Recognition of a Pseudomonas DUF4123 protein by a minibinder

This site on a DUF4123 domain-containing protein from Pseudomonas mixes aromatic and aliphatic side chains with charged ones, spread over loops, strands and helices. A partner must cover the nonpolar surface while compensating the polar groups it takes away from water. Here, variants of a three-helix, 68-residue minibinder are ranked on that task. All structures and effects on binding are computed, not measured.

Target sequence: MSDKHFSGALLLDGAAFDDVTRWTYDHYSDVTPLLLFRGTDYAPIAEAGPVLIGTSPGSPIHRHWQSGSNGLSDAVWLESTTPTQVLFASLQRRSRVLAPDGREFWLRLGIAGPLRNAWKAGLQWPDGFWYGVSRVWLHHEGITHCAWDNPIPRFDCTRPTTNPLEAQLVLDWPLLQALSVTDPQEVD

Starting binder: MTEEEKIQEKILKVLKSFMGRKIYRTFLEFLKRWLKRKFGKNSKVYREFVKEYKDYKKDFEEYYKENQ

Backbone model:
């Protein structure tokens, strides 16, 4: 696994593809898809889980994302200069969160719809949630938008644990509810 | 047992673990569609997931109403 530095990353939802790893290698020669559930108890469904692809602005996959082509309009663009393995671990730790009543939720960070709902509602994330990320970009109505600017990308509100998917973050109810709303496009 | 059948059994075990935890409804709907595309609607993994999901969906909807 490479420790390359990039100035961006794409976050995909593997469940949107029949075989996201093969799809990635078939379409892009210089990227490596990193499956967030790999190395966890959830590895058997890693191909259906979130996928991180380190890349740079202007790369072929980034240009396809910008234009909404090649099935990438539902992917999330992250501005980040954090080493890819650090970003991978950070996003793993954000895969599960807590509600204010202490119950656990799985977040689906690799698909734009839930994030777009939170963005359109004007909601903000807790400080340190987007550790390693300076800006989060989403498609909406055919164009890309910077949904959130993170002024403190070096602050991590979580700790490494032996279970990398252990929930450590509490999200408030408005944010959780926005992230839970079903988009008609997502239902198919 | 074939390698594909072994993979399906591992997937089913993980999916049952998911339904023991609170998960956003949209995540499970996407997993259901992914299983159907990958293995077919007549596969053991898809049929067992749909069966487990009906019970989970009812419990989740009650929880969601309580927190509106």
């Amino acid at each position: 696994m490479s420790d390359k530095h990039f100035s961006g990353a794409l976050l995909l939802d593997g469940a949107a593809f029949d075989d996201v790893t093969r799809w990635t290698y078939d379409h892009y020669s210089d990227v490596t898809p990193l499956l967030l559930f790999r190395g966890t108890d959830y590895a058997p469904i890693a191909e259906a889980g979130p996928v991180l692809i380190g890349t740079s602005p202007g790369s072929p996959i980034h240009r396809h994302w910008q234009s909404g082509s090649n099935g990438l309009s539902d992917a999330v663009w992250l501005e980040s200069t954090t080493p890819t393995q650090v970003l991978f671990a950070s996003l793993q730790r954000r895969s599960r969160v807590l509600a204010p009543d202490g119950r656990e939720f799985w977040l689906r960070l690799g698909i734009a719809g839930p994030l777009r709902n939170a963005w359109k509602a004007g909601l903000q994330w807790p400080d340190g949630f987007w550790y390693g990320v300076s800006r989060v970009w989403l498609h909406h109505e055919g164009i890309t938008h910077c949904a959130w600017d993170n002024p403190i990308p070096r602050f991590d509100c979580t700790r490494p644990t032996t279970n990398p998917l252990e929930a450590q973050l509490v999200l408030d109810w408005p944010l959780l509810q926005a992230l839970s709303v079903t988009d008609p496009q997502e239902v198919d | 047992m074939t390698e594909e059948e072994k993979i399906q059994e591992k997937i089913l075990k993980v999916l049952k673990s998911f339904m023991g935890r609170k998960i956003y409804r949209t995540f499970l709907e996407f997993l259901k569609r992914w299983l159907k595309r990958k293995f077919g609607k007549n596969s053991k993994v898809y049929r067992e997931f749909v069966k487990e999901y009906k019970d989970y969906k009812k419990d989740f909807e009650e929880y969601y109403k309580e927190n509106q």

Each candidate is made from, and compared with, the reference: the best design so far, initially the starting binder.

In predicted binding, L31->R makes the binder far inferior to the reference. Leucine, in the binder's second helix, only grazes target A48, and the arginine variant cannot be placed reliably. So small a contact hardly explains the loss; perhaps a charge disturbs nonpolar packing nearby.

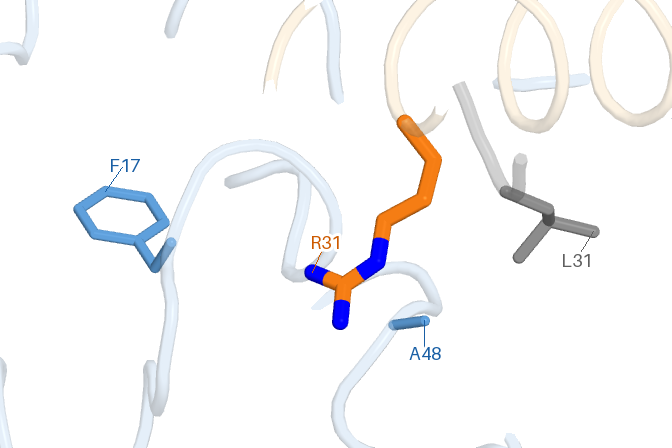
L31->R laid onto the reference pose near target F17 and A48, with the old side chain gray, the new one orange and target residues blue. Only one of the repeated predictions is pictured each time, with dashes for its possible hydrogen bonds; the text counts only contacts that most of the models share.

Introducing F18->M and R33->N keeps the predicted affinity. In the first helix, methionine retains phenylalanine's packing against target Y42 and I45 but not W106. In the second, asparagine gives up arginine's hydrogen bond to the target V187 backbone. Neither lost contact appears essential.

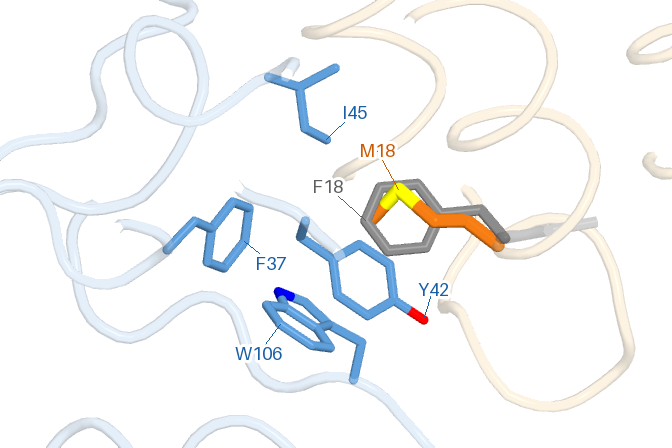
F18->M with target F37, Y42, I45 and W106.

The computed verdict on W34->T is much poorer binding. This second-helix tryptophan lies against target A15, E47 and A48 and hydrogen-bonds to the F17 backbone. With threonine, no dependable arrangement of the complex emerges, plausibly because a short, branched side chain cannot span the patch.

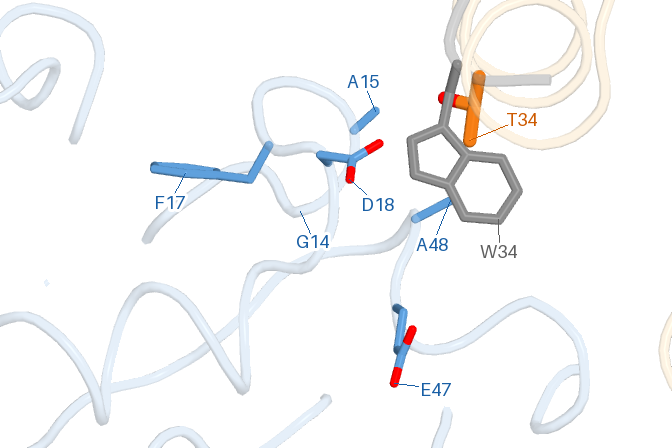
W34->T with target A15, F17, E47 and A48.

With F27->I and R33->N together, affinity is expected to stay put. In the binder loop following the first helix, isoleucine keeps the contact with target R108 and exchanges F37 for W106. Position 33 again loses its hydrogen bond without evident cost.

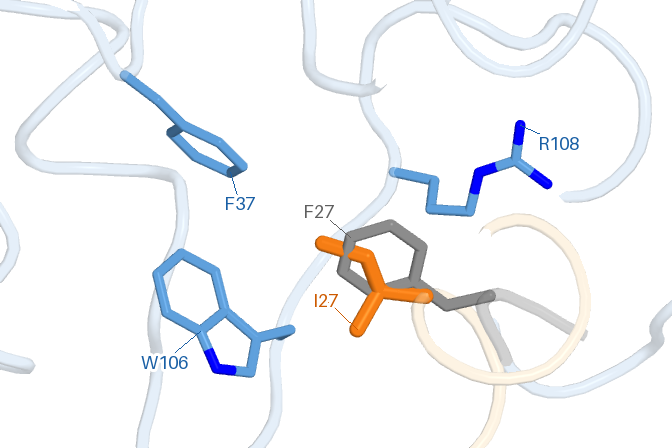
F27->I with target F37, W106 and R108.

Upon R33->H, the complex is predicted to form about as readily. Histidine makes no lasting target contact, so this single mutation suggests more directly that the bond to target V187 is dispensable.

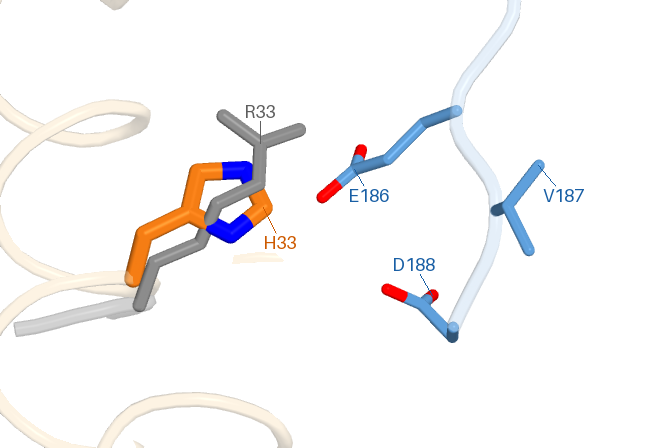
R33->H with target E186, V187 and D188.

In modelled binding, F27->A makes the binder far superior to the reference. The ring's packing on target F37 and R108 gives way to a hydrogen bond from the binder backbone to R108. Nearby, binder I23 gains target E104 and binder Y24 hydrogen-bonds to target R103, although the first helix loses some packing and a salt bridge. Removing the ring may let the loop settle better along the target strand. This candidate becomes the reference.

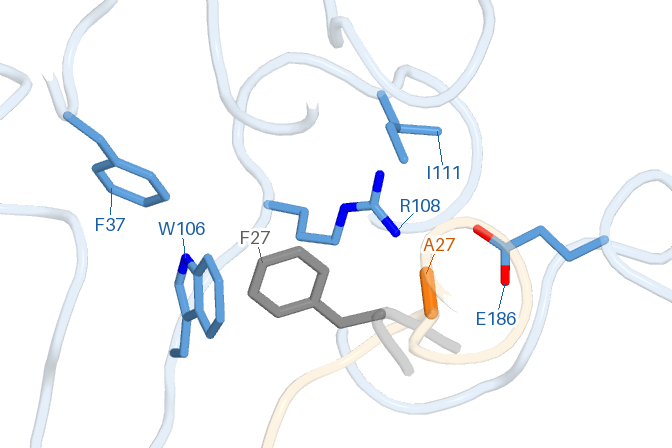
F27->A with target F37, W106, R108 and I111.

Introducing R25->G raises the predicted affinity. This loop arginine rests against target W106 and R108, bringing two positive charges together, whereas glycine merely brushes F105, W106 and S180. Relief of repulsion is a likely reason, and glycine's backbone freedom may help. The mutation joins A27 in the reference.

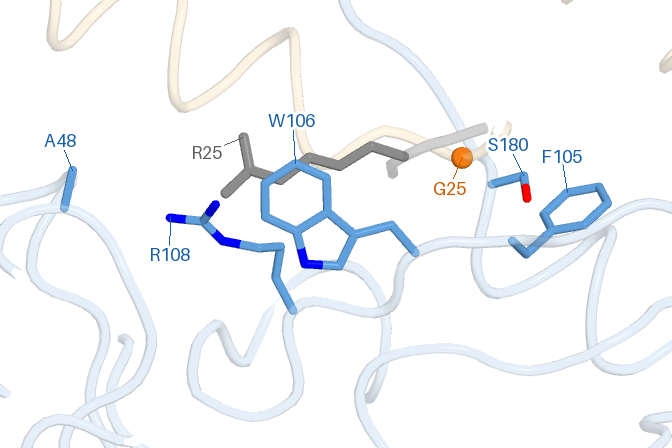
R25->G with target F105, W106, R108 and S180.

For K36->R, the prediction is essentially unaffected binding. Lysine in the second helix forms a salt bridge with target E186, while arginine only skims V187 and D188. The bridge seems to contribute little, as is common where water competes for charged groups.

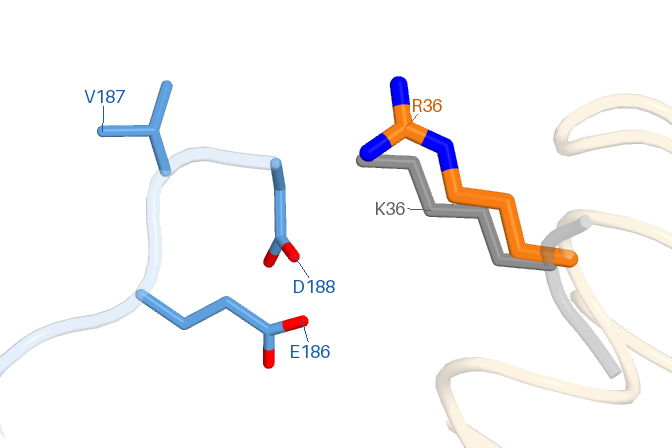
K36->R with target E186, V187 and D188.

In the event of A27->Y, computed affinity holds about level. Alanine in the current reference touches target W106 and R108. Tyrosine adds F37, P50 and a hydrogen bond to the A48 backbone, but binder L28 and L31 lose target W106. Gains and losses may cancel. Since a large ring is tolerated in this background, small size alone cannot explain alanine's earlier advantage.

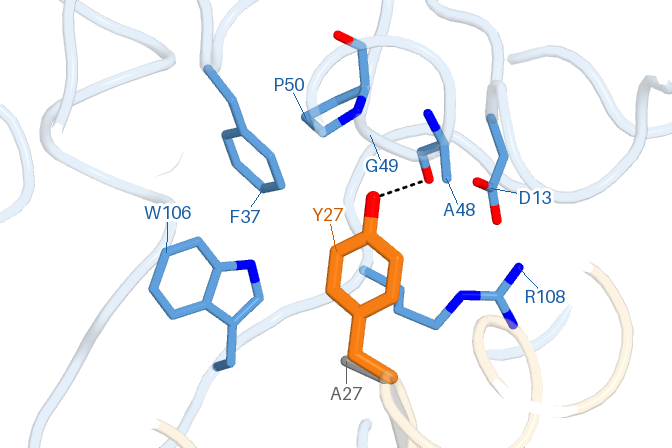
A27->Y with target F37, A48, P50, W106 and R108.

Upon W34->R, the modelled complex forms about as readily as before. Arginine preserves the packing against target A15 and A48 and hydrogen-bonds to the backbone of F17 and D18. Unlike threonine, it shares tryptophan's long reach and nitrogen donor, which may be what this patch accepts.

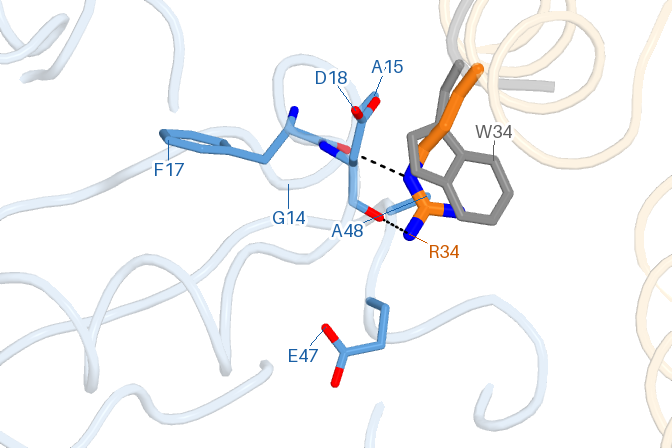
W34->R with target A15, F17, D18 and A48.

As for predicted binding, K38->R leaves the binder on par with the reference. The second-helix lysine donates a hydrogen bond to the target D18 backbone, and arginine makes only glancing contact there. That bond appears to matter little.

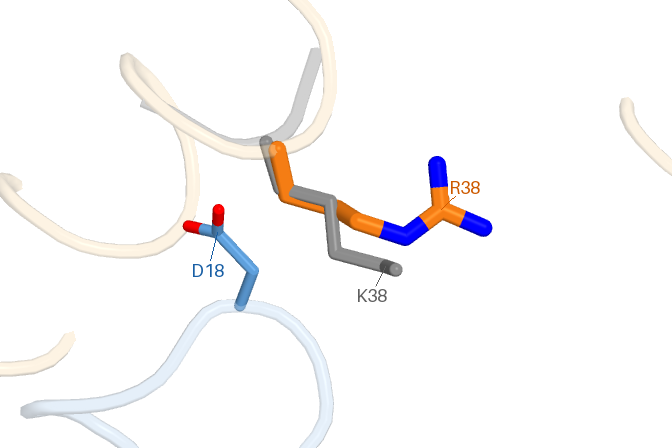
K38->R with target D18.

Introducing W34->V and Y53->L lowers the expected affinity. Valine still meets target A15 and A48, while position 53, in the third helix, loses a faint contact with target Q185. Binder Y64 also leaves target S180. A penalty for a short, branched residue at 34 would agree with the threonine result, but the two mutations are not separated.

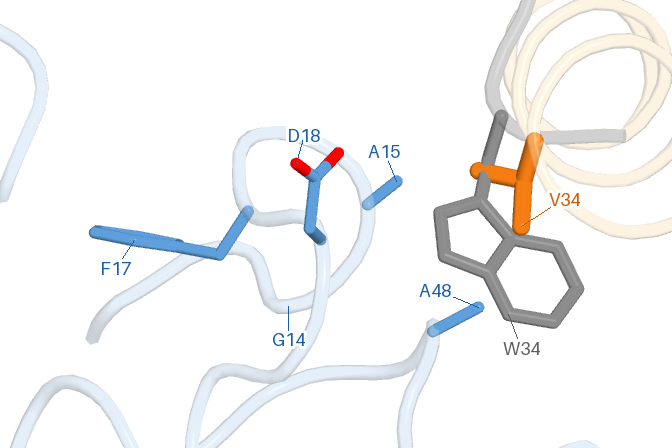
W34->V with target A15, F17, D18 and A48.

The computed result for E61->Y is no appreciable change in binding. Neither glutamate nor tyrosine at this third-helix position holds a target contact, so the added aromatic surface presumably goes unused.

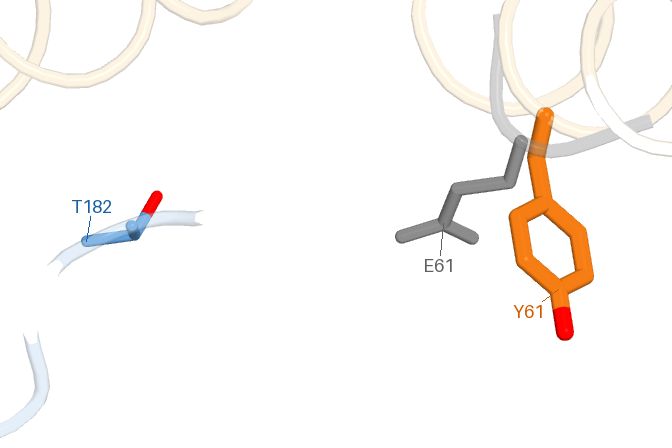
E61->Y with target T182.

With K10->E and A27->P, affinity is predicted to decrease. Position 10, in the first helix, stays against target P44 despite the charge reversal. Proline touches target T182 in place of alanine's W106 and R108. Its ring restricts the backbone and removes the amide hydrogen, which could misalign the loop, although the glutamate may share responsibility.

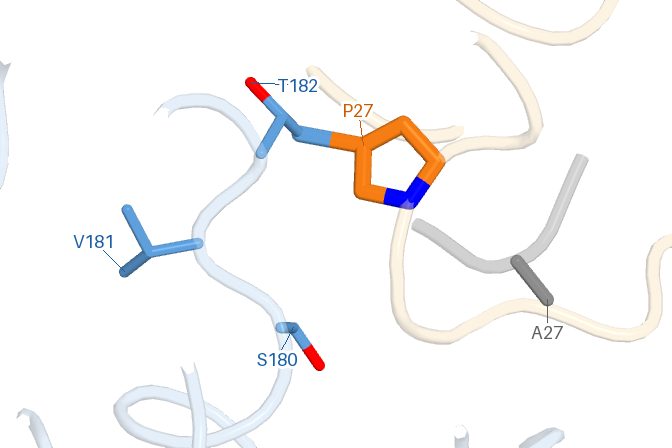
A27->P, with the old binder laid onto the new pose, near target S180, V181 and T182.

Upon Y24->W, the complex is expected to form with similar ease. Either ring in the binder loop lies against target R103 and F105, and the backbone-to-backbone hydrogen bonds with E104 and W106 persist. This strand-like pairing apparently accommodates both aromatics.

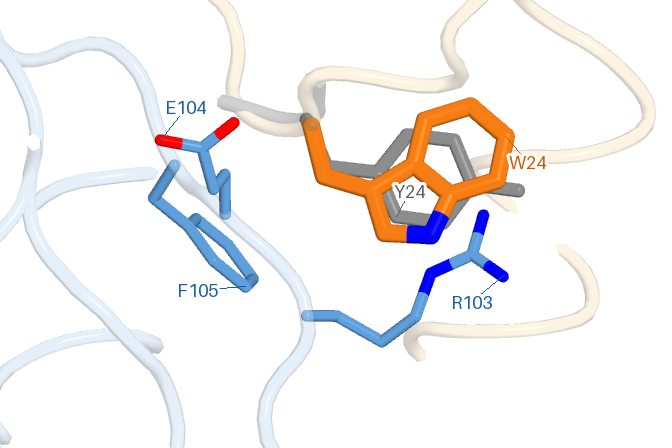
Y24->W with target R103, E104 and F105.

In computed binding, R37->S makes the binder comparable to the reference. The second-helix arginine hydrogen-bonds to the backbone of target A15 and F17 and forms a salt bridge with D18. Serine keeps none of this, so the contacts do not explain the tie.

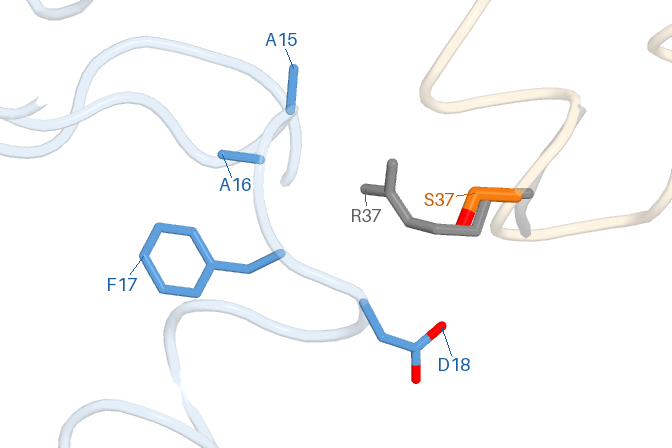
R37->S with target A15, A16, F17 and D18.

Introducing K36->Q maintains the modelled affinity. Neutral glutamine loses the salt bridge to target E186 and finds no stable replacement. As with arginine here, the ion pair appears optional.

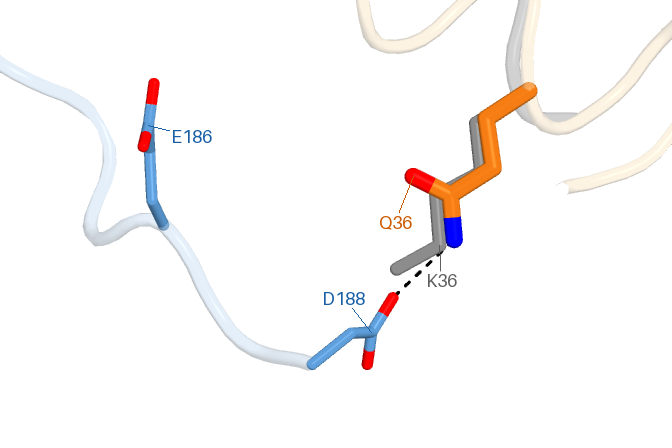
K36->Q with target E186 and D188.

The prediction for F30->P with Y64->M is improved binding. Proline retains phenylalanine's contact with target I111 and sits near the start of the second helix, where proline is more easily tolerated than mid-helix. In the third helix, tyrosine touches target Q177 and S180, whereas flexible methionine fits against F105, L176 and Q177, with a hydrogen bond from its backbone to Q177. Binder T26 also gains hydrogen bonds to the backbone of target W106 and R108, while the first helix sheds some packing. Either mutation or both may be responsible, and both are kept.

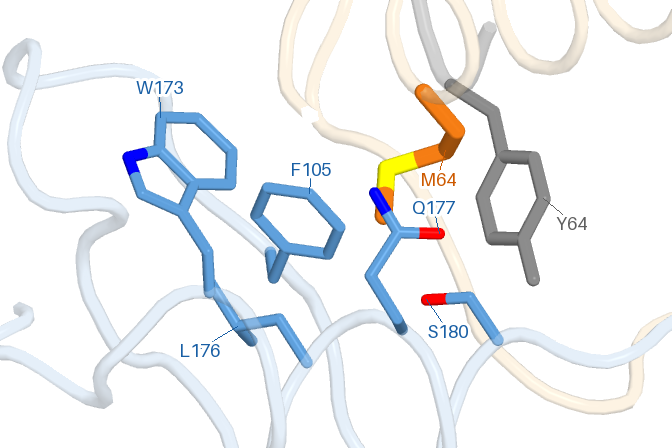
Y64->M with target F105, W173, L176, Q177 and S180.

The best design of the series carries R25->G, F27->A, F30->P and Y64->M. It is predicted to bind far better than the starting binder, and its interface is modelled with confidence.

Final binder: MTEEEKIQEKILKVLKSFMGRKIYGTALEPLKRWLKRKFGKNSKVYREFVKEYKDYKKDFEEYMKENQ

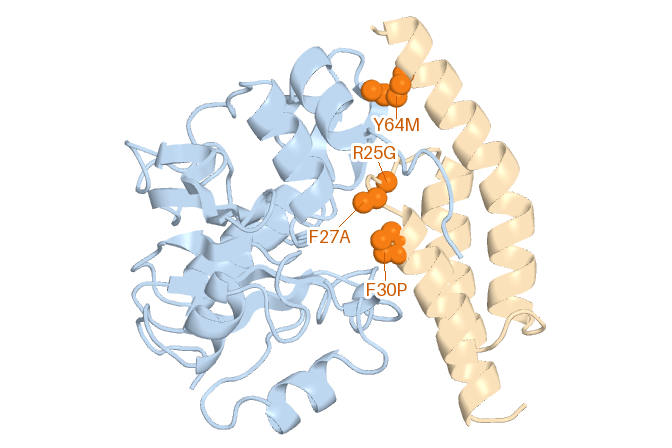
The whole final complex, with the target pale blue, the binder pale orange and side chains that differ from the start as orange spheres.

The predictions favor a binder whose loop lays its backbone along target R103 to R108, with hydrogen bonds from binder positions 22, 24, 26 and 27. Tyrosine or tryptophan suits position 24, and glycine is preferred at 25 to an arginine beside target R108. Alanine or tyrosine serves at 27, whereas phenylalanine ranks well below alanine.

Around this loop, the favored design relies largely on nonpolar packing. Binder I11 and V14 cover target P44 and I45, while binder F18, L28 and L31 gather at target W106. Position 34 appears to need a long side chain with a hydrogen-bond donor, tryptophan or arginine, over target A15 and A48. Binder F60, Y63 and M64 cover target F105 and the neighboring helix, with M64 supported only in combination with P30. The polar contacts of binder positions 33, 36, 37 and 38 seem individually expendable. The predictions argue most strongly against arginine at 31 and threonine at 34, and also against the pairs V34 with L53 and E10 with P27.